# A nanobody against a Bacillota DNA-binding response regulator

Target, a DNA-binding response regulator from Bacillota: MKTENGRKIKVLVVDDHPVVVQGITSLLVGEQQISVVGIGVNGAECLNLTKNTNPDVILLDINLPDGCGIDLMEKLKEIKPRVKIILMTGQDPRPYVNISMKKMADHFLVKDCHNYEIISALFSVLGKKPPLHMEINNSNNMLTVREKEIMDMVALGLQNKEIARQLRITTRTVDYHVSNILTKLGVRTRLEAVLKWIKTVSA

Starting nanobody, numbered sequentially along its chain: EVQLQASGGGLVQAGGSLRLSCAASRSLSSFIIMGWYRQAPGKQRELVASIFFNGQTFYPDSVKGRFAISRDNAENTVYLQMNSLKPEDTAVYYCNTKTFELKSFWGQGTQVTVSS

Modelled complex:
């Protein structure tokens, strides 16, 4: 049956930072398959709105005025055992990954991530495929325009100082961009980045 | 600071209708979300309708199809049209808003009583 695929995903947004909430809400209300069911600004509102709105997914800030969002996960699962929880942080997620896995978080996001990552995470935690327009952008939009330019030159065999000359920036700036590219592609070496980049562009 | 004045409550027989009004002291364009909550004696306050800045609405299943939230930007007023009322809809109804700065404001309640 296609009933679940035809129904909107109910999303509760919980964060006390206005710019974050404004950005997420504006993004989500533009998606036909998503319904924002509420906005909470603290843990107490998160619990109450979960009961009232029966969300499918909660976008939950780790740092709330009345406590840590990670500590709410057990209570949220008691209220709705099948609710999916995506934790959000404004900082490096690495210190929280092991703790959140023990507390059964369904996914992690950094608050300043690309819009695609938010939409992709919402569909992924429900075992659904993201909209096609978002899937296409994922393969190409993780890198910035400048990073793509740099990766094209890296794939052509140019050294960082040659790339710096062509882009009229410093070699240190190119080093920084290459480091970010390695991180974004999830690889450790320049060669691995080239191989992954060739697959992405060829596909 | 935002002042919200809720009105329109009263006594109605089951199957009847009421329209609640919530007049705001500033432009409705100031709010990211506006909504109606209700609280019956001995129960927790619960959401019954919300409307987002872009006009999208949400209703919990208990009232979906019977209640309709709307707004009049010229009058700075949010409405709750309640149709096909049931005795379990008996409660004090409150309007609530959040600004884009995420400050929350509540109106005073208005009593709705549905007799069988």

All structures and changes in binding described here come from computation, not from measurement.

## CDR3 and CDR2 at the target surface

Q: What does L102I do in the binder's CDR3?

A: It is predicted to weaken binding sharply. Leucine rests against target D16, P18, V21 and V41. Isoleucine keeps the hydrophobic partners but loses D16, and the binder's framework L47 stops nestling against target N52. The two side chains are isomers, so the site probably reads shape as well as hydrophobicity.

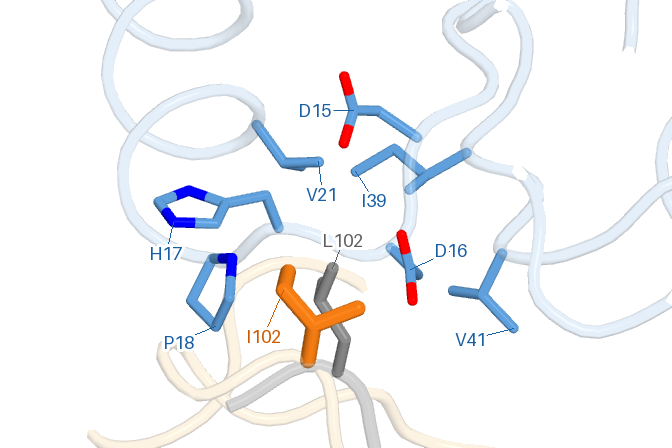
L102I near target D16, P18, V21 and V41, with the old side chain gray, the new one orange and target residues blue. These views use one predicted model apiece and draw its polar contacts as dashes; only those that persist from model to model count as bonds in the text.

Q: How does F58Y in the binder's CDR2 fare?

A: Predicted binding becomes much weaker. Phenylalanine lies against target V37 and T53. Tyrosine keeps V37 and hydrogen-bonds to the T53 backbone, but binder L47 loses both its packing and its backbone hydrogen bond with target N52. The new bond may not repay that loss.

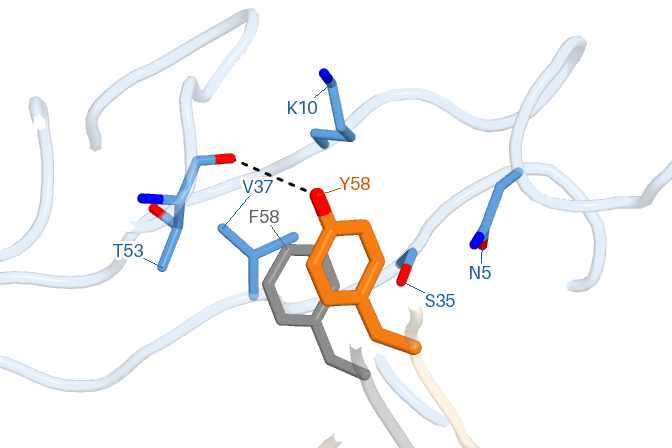
F58Y with target K10, S35, V37 and T53.

Q: What about F58M?

A: This mutant is predicted to weaken binding greatly. Methionine touches the same target V37 and T53, so the contacts do not explain the drop. A flexible chain may cover them less well than a flat ring.

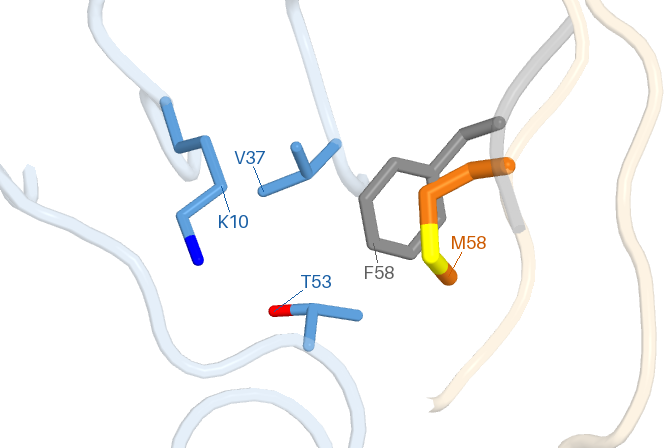
F58M with target K10, V37 and T53.

Q: What follows from N54Y, also in CDR2?

A: The prediction is a large weakening of binding. Asparagine and tyrosine both lean on target V29, which leaves the cause unclear. The larger ring finds no new partner.

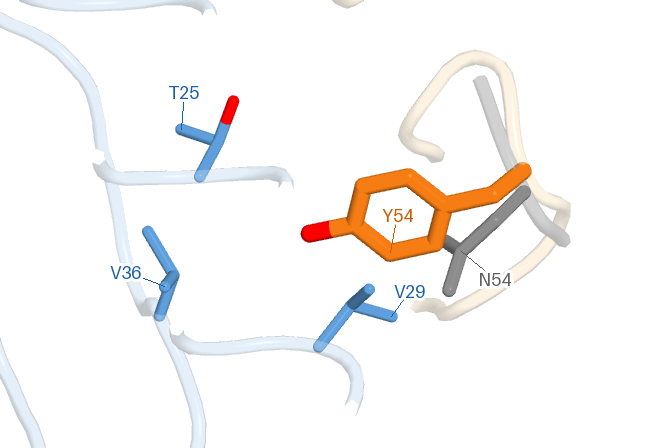
N54Y with target T25, V29 and V36.

## The binder position facing target E45

Q: What is the effect of K98P in CDR3?

A: Binding is predicted to weaken severely, and the complex can no longer be modelled reliably. Lysine lies along target I39 and forms a salt bridge with E45. Proline cannot supply that charge and may also distort the binder's backbone.

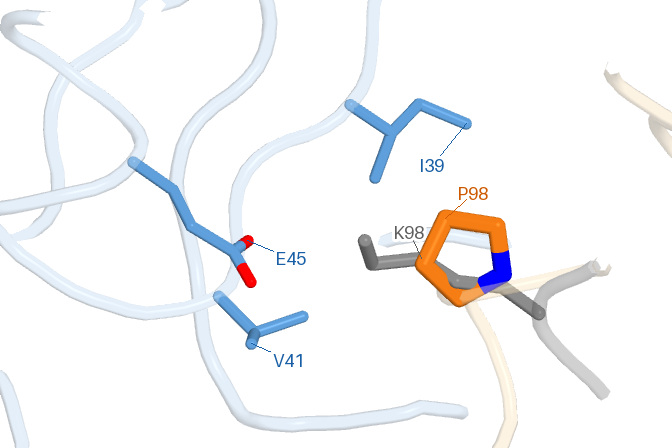
K98P with target I39, V41 and E45.

Q: And of K98R?

A: It is predicted to strengthen binding and becomes the baseline. Arginine keeps target I39 and the E45 salt bridge, and also reaches V41. Elsewhere, binder F52 meets target V29, while binder L47 loses its hydrogen bond to target N52. The longer side chain plausibly adds packing without giving up the charge pair.

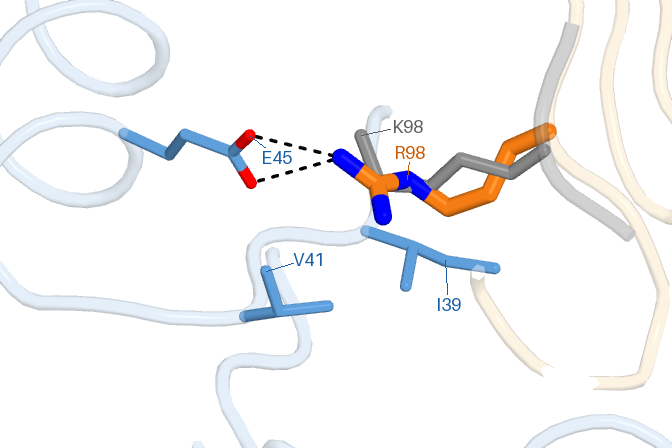
K98R with target I39, V41 and E45.

## CDR2 along the target's strand

Q: How does the baseline respond to S50K?

A: Predicted binding weakens drastically, with no dependable placement of the binder. The original serine only grazes target V37. A long, charged side chain may be hard to accommodate so close to that hydrophobic residue.

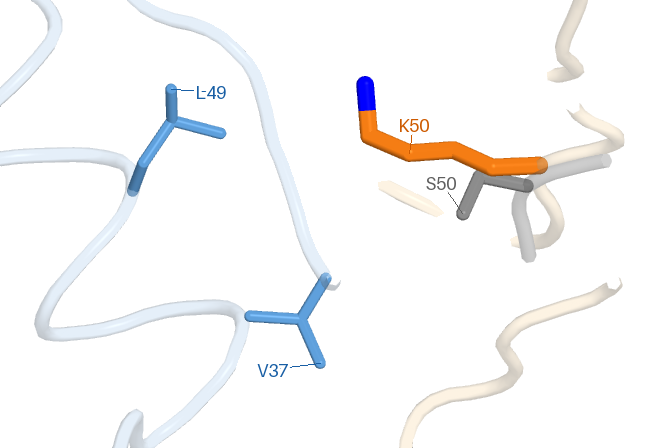
S50K with target V37 and L49.

Q: What does F52V do?

A: The substitution is predicted to strengthen binding, making K98R/F52V the baseline. Phenylalanine presses on target T25, V29, V36 and I39, whereas valine merely brushes T25, V29 and V36. Its neighbours gain: binder I33 meets target I39, binder F53 meets T25, and binder Q56 hydrogen-bonds to the I34 backbone. Removing the ring may let the loop settle closer.

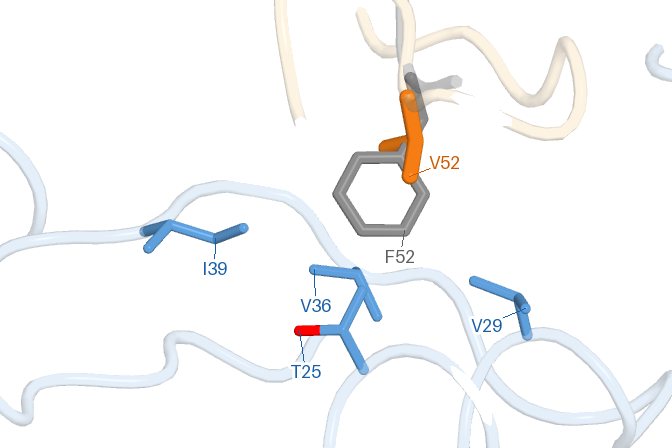
F52V with target T25, V29, V36 and I39.

Q: What happens with S50M?

A: It is predicted to weaken binding. Methionine makes fuller contact than serine, covering target V37 and G38, but binder Q56 loses its packing with target S35 and its hydrogen bond to the V36 backbone. Together with S50K, this suggests there is little room here.

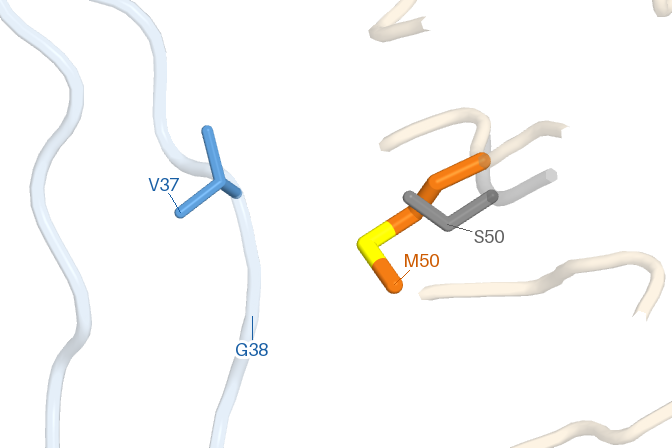
S50M with target V37 and G38.

## The Q22, T53 and P18 regions of the target

Q: How does F100Y in CDR3 compare with the baseline?

A: Predicted binding is essentially unchanged, so F100 stays. Both rings lie against target Q22, and both residues hydrogen-bond to it through their backbone. Binder I32 gains contact with Q22 and binder F53 with target S26, without evident benefit.

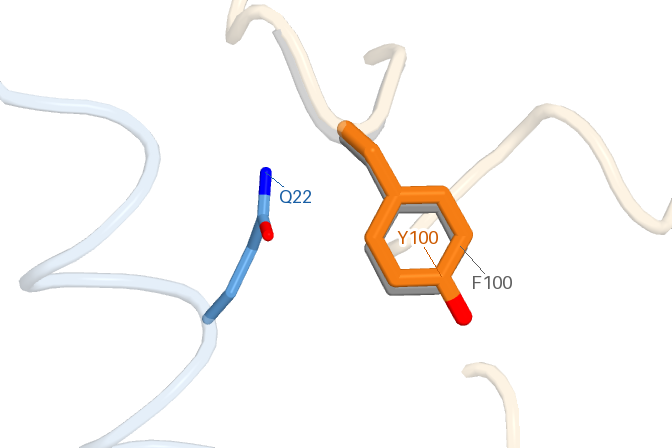
F100Y with target Q22.

Q: What does F58Y do on the K98R/F52V baseline?

A: This time it is predicted to leave binding about the same, and it is not kept. Tyrosine retains target V37 and trades T53 for K10 and S35. Binder I32, Y37 and Q44 pick up target Q22, N52 and K51 respectively, while binder L47, Q56 and R98 lose their packing with N52, S35 and V41. These shifts may cancel. The same substitution can evidently fare differently once its surroundings change.

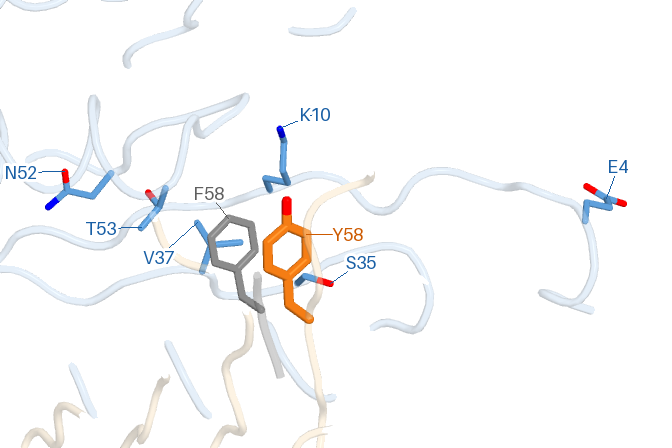
F58Y with target K10, S35, V37, N52 and T53.

Q: What is the outcome of L102R?

A: A steep weakening of binding is predicted, and the model finds no reliable arrangement. Baseline leucine sits among target D16, H17, P18, V21 and V41. Arginine could in principle pair with D16, but its length and charge probably suit this partly hydrophobic patch poorly.

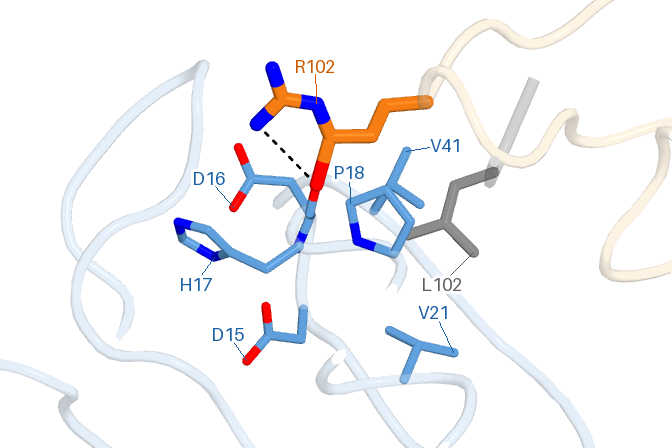
L102R with target D16, H17, P18, V21 and V41.

Q: How does F58I fare?

A: Binding is predicted to weaken. Isoleucine keeps target V37 but exchanges T53 for S35. Binder L47 now reaches target T53, binder I32 reaches Q22, and binder R98 hydrogen-bonds to the I39 backbone, yet these do not compensate. As with methionine, the missing ring may matter, although tyrosine shows that a ring is no guarantee.

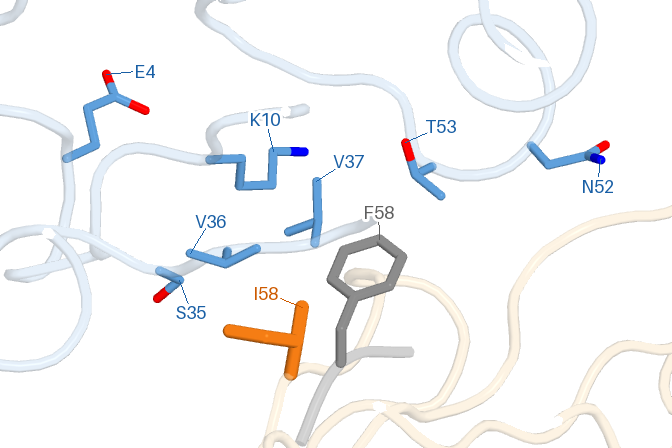
F58I with target S35, V37 and T53.

Q: What does F100R change?

A: Predicted binding holds roughly steady, and the baseline stands. Arginine gives up the ring's packing with target Q22 but preserves the backbone hydrogen bond. Binder I32 gains target V21 and Q22, and binder F53 gains S26, perhaps offsetting the loss.

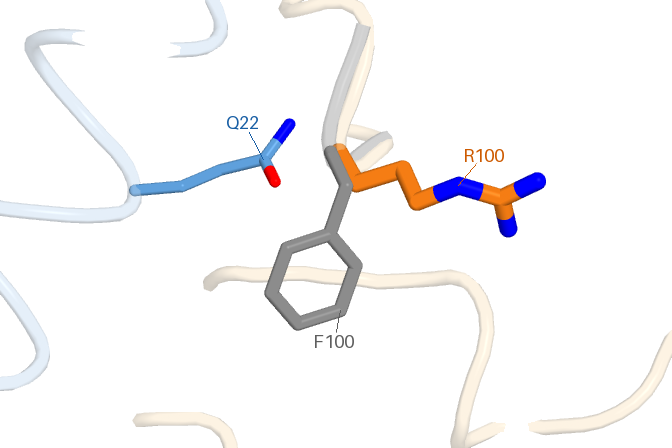
F100R with target Q22.

Q: What comes of L102F?

A: It is predicted to weaken binding greatly, leaving no trustworthy model of the complex. Phenylalanine is hydrophobic like leucine, but its rigid ring may not fit among target D16, H17, P18, V21 and V41. All the replacements tried here point to a need for leucine's particular shape.

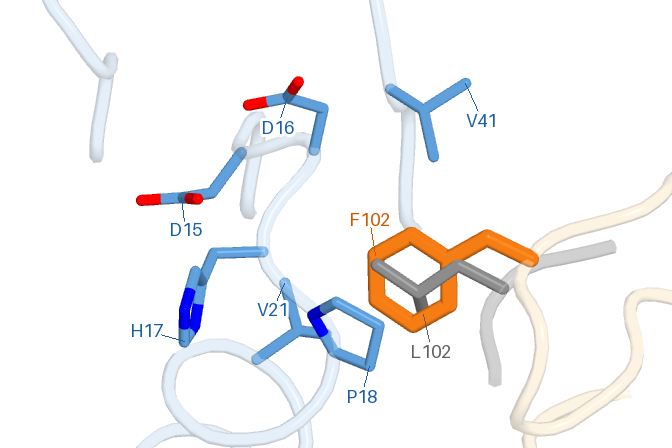
L102F with target D16, H17, P18, V21 and V41.

Q: And of F100N?

A: Little change in binding is predicted, and the mutant is not carried forward. Like arginine, asparagine loses the packing with target Q22 and keeps the backbone hydrogen bond, with the same gains at binder I32 and F53. Aromatic, charged and small polar residues all serve, suggesting that the backbone matters more than the side chain.

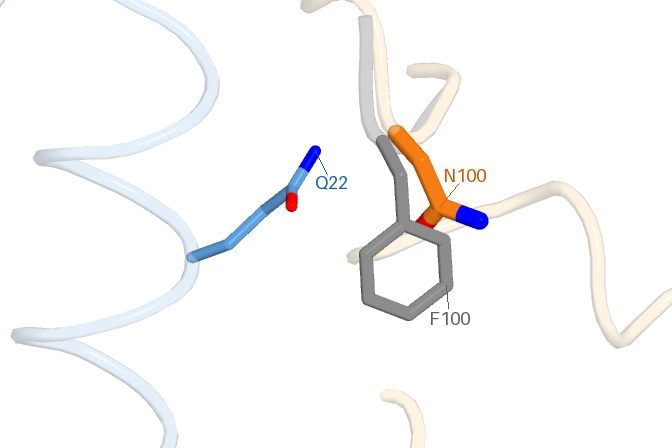
F100N with target Q22.

## Target T25 and E45

Q: What is the effect of F53L in CDR2?

A: The model predicts weaker binding. Binder F53 rests on target T25, which leucine scarcely reaches. Binder I32 and F58 gain target Q22 and K10, and binder R98 bonds to the I39 backbone, but these apparently cannot replace the broad ring against the target's helix.

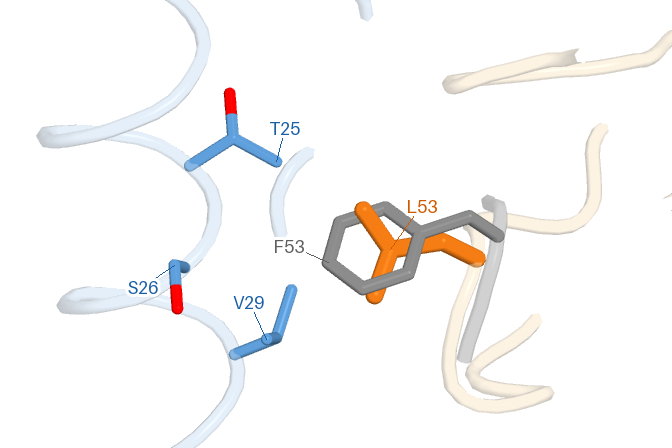
F53L with target T25, S26 and V29.

Q: How does R98Y compare with the baseline?

A: It is predicted to weaken binding markedly. Tyrosine still touches target V41, but the E45 salt bridge becomes a hydrogen bond. Added contacts from binder I32 to target Q22 and binder F53 to S26 do not rescue it. Taken with the lysine, arginine and proline results, this suggests that positive charge matters here.

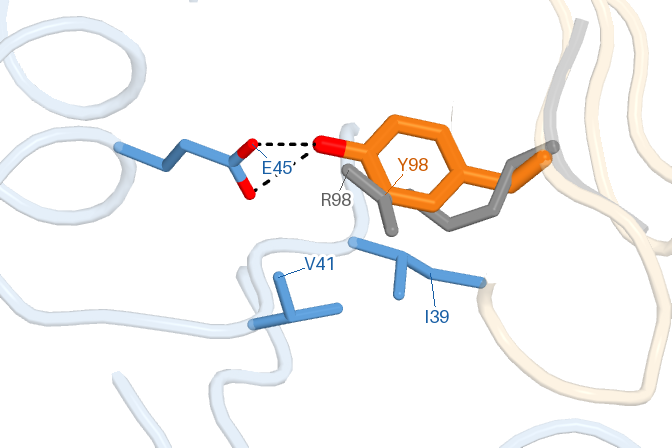
R98Y with target I39, V41 and E45.

## What the target wants from a binder

The best design is K98R/F52V, predicted to bind far more strongly than the starting nanobody, with a confidently modelled interface.

Final sequence: EVQLQASGGGLVQAGGSLRLSCAASRSLSSFIIMGWYRQAPGKQRELVASIVFNGQTFYPDSVKGRFAISRDNAENTVYLQMNSLKPEDTAVYYCNTRTFELKSFWGQGTQVTVSS

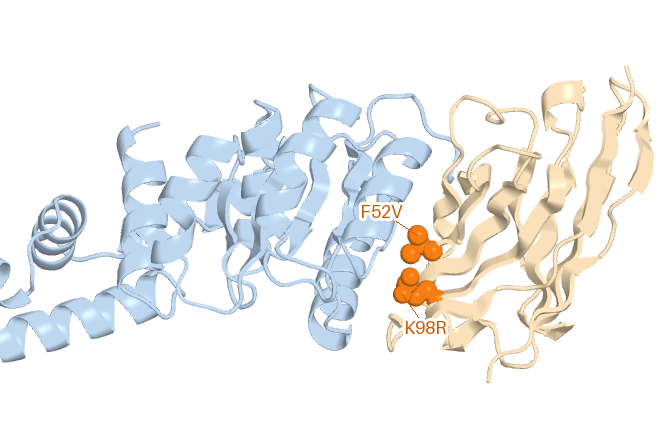
The final complex, with the target pale blue, the binder pale orange and the substituted side chains, V52 and R98, as orange spheres.

In CDR3, the predictions favor a positive residue at binder position 98, arginine over lysine, to pair with target E45 and reach V41. They favor leucine at 102, against the target patch around P18, V21 and V41. Position 100 tolerates varied side chains, all of which kept its backbone bond to target Q22.

In CDR2, they favor phenylalanine at 53, against target T25, and at 58, against V37 and T53, where tyrosine is at best neutral. Small residues do better at 50 and 52, probably leaving binder Q56 free to hydrogen-bond to the backbone of target I34 and V36. Asparagine is preferred to tyrosine at 54, beside target V29. Binder I32 and I33 cover target I39, and binder L47 meets N52, though none of these was varied.

The predictions argue against removing the charge at 98, reshaping 102, replacing the rings at 53 or 58 with aliphatic chains, and placing bulk at 50, 52 or 54. Extra contact at one position is worth little if its neighbours lose theirs.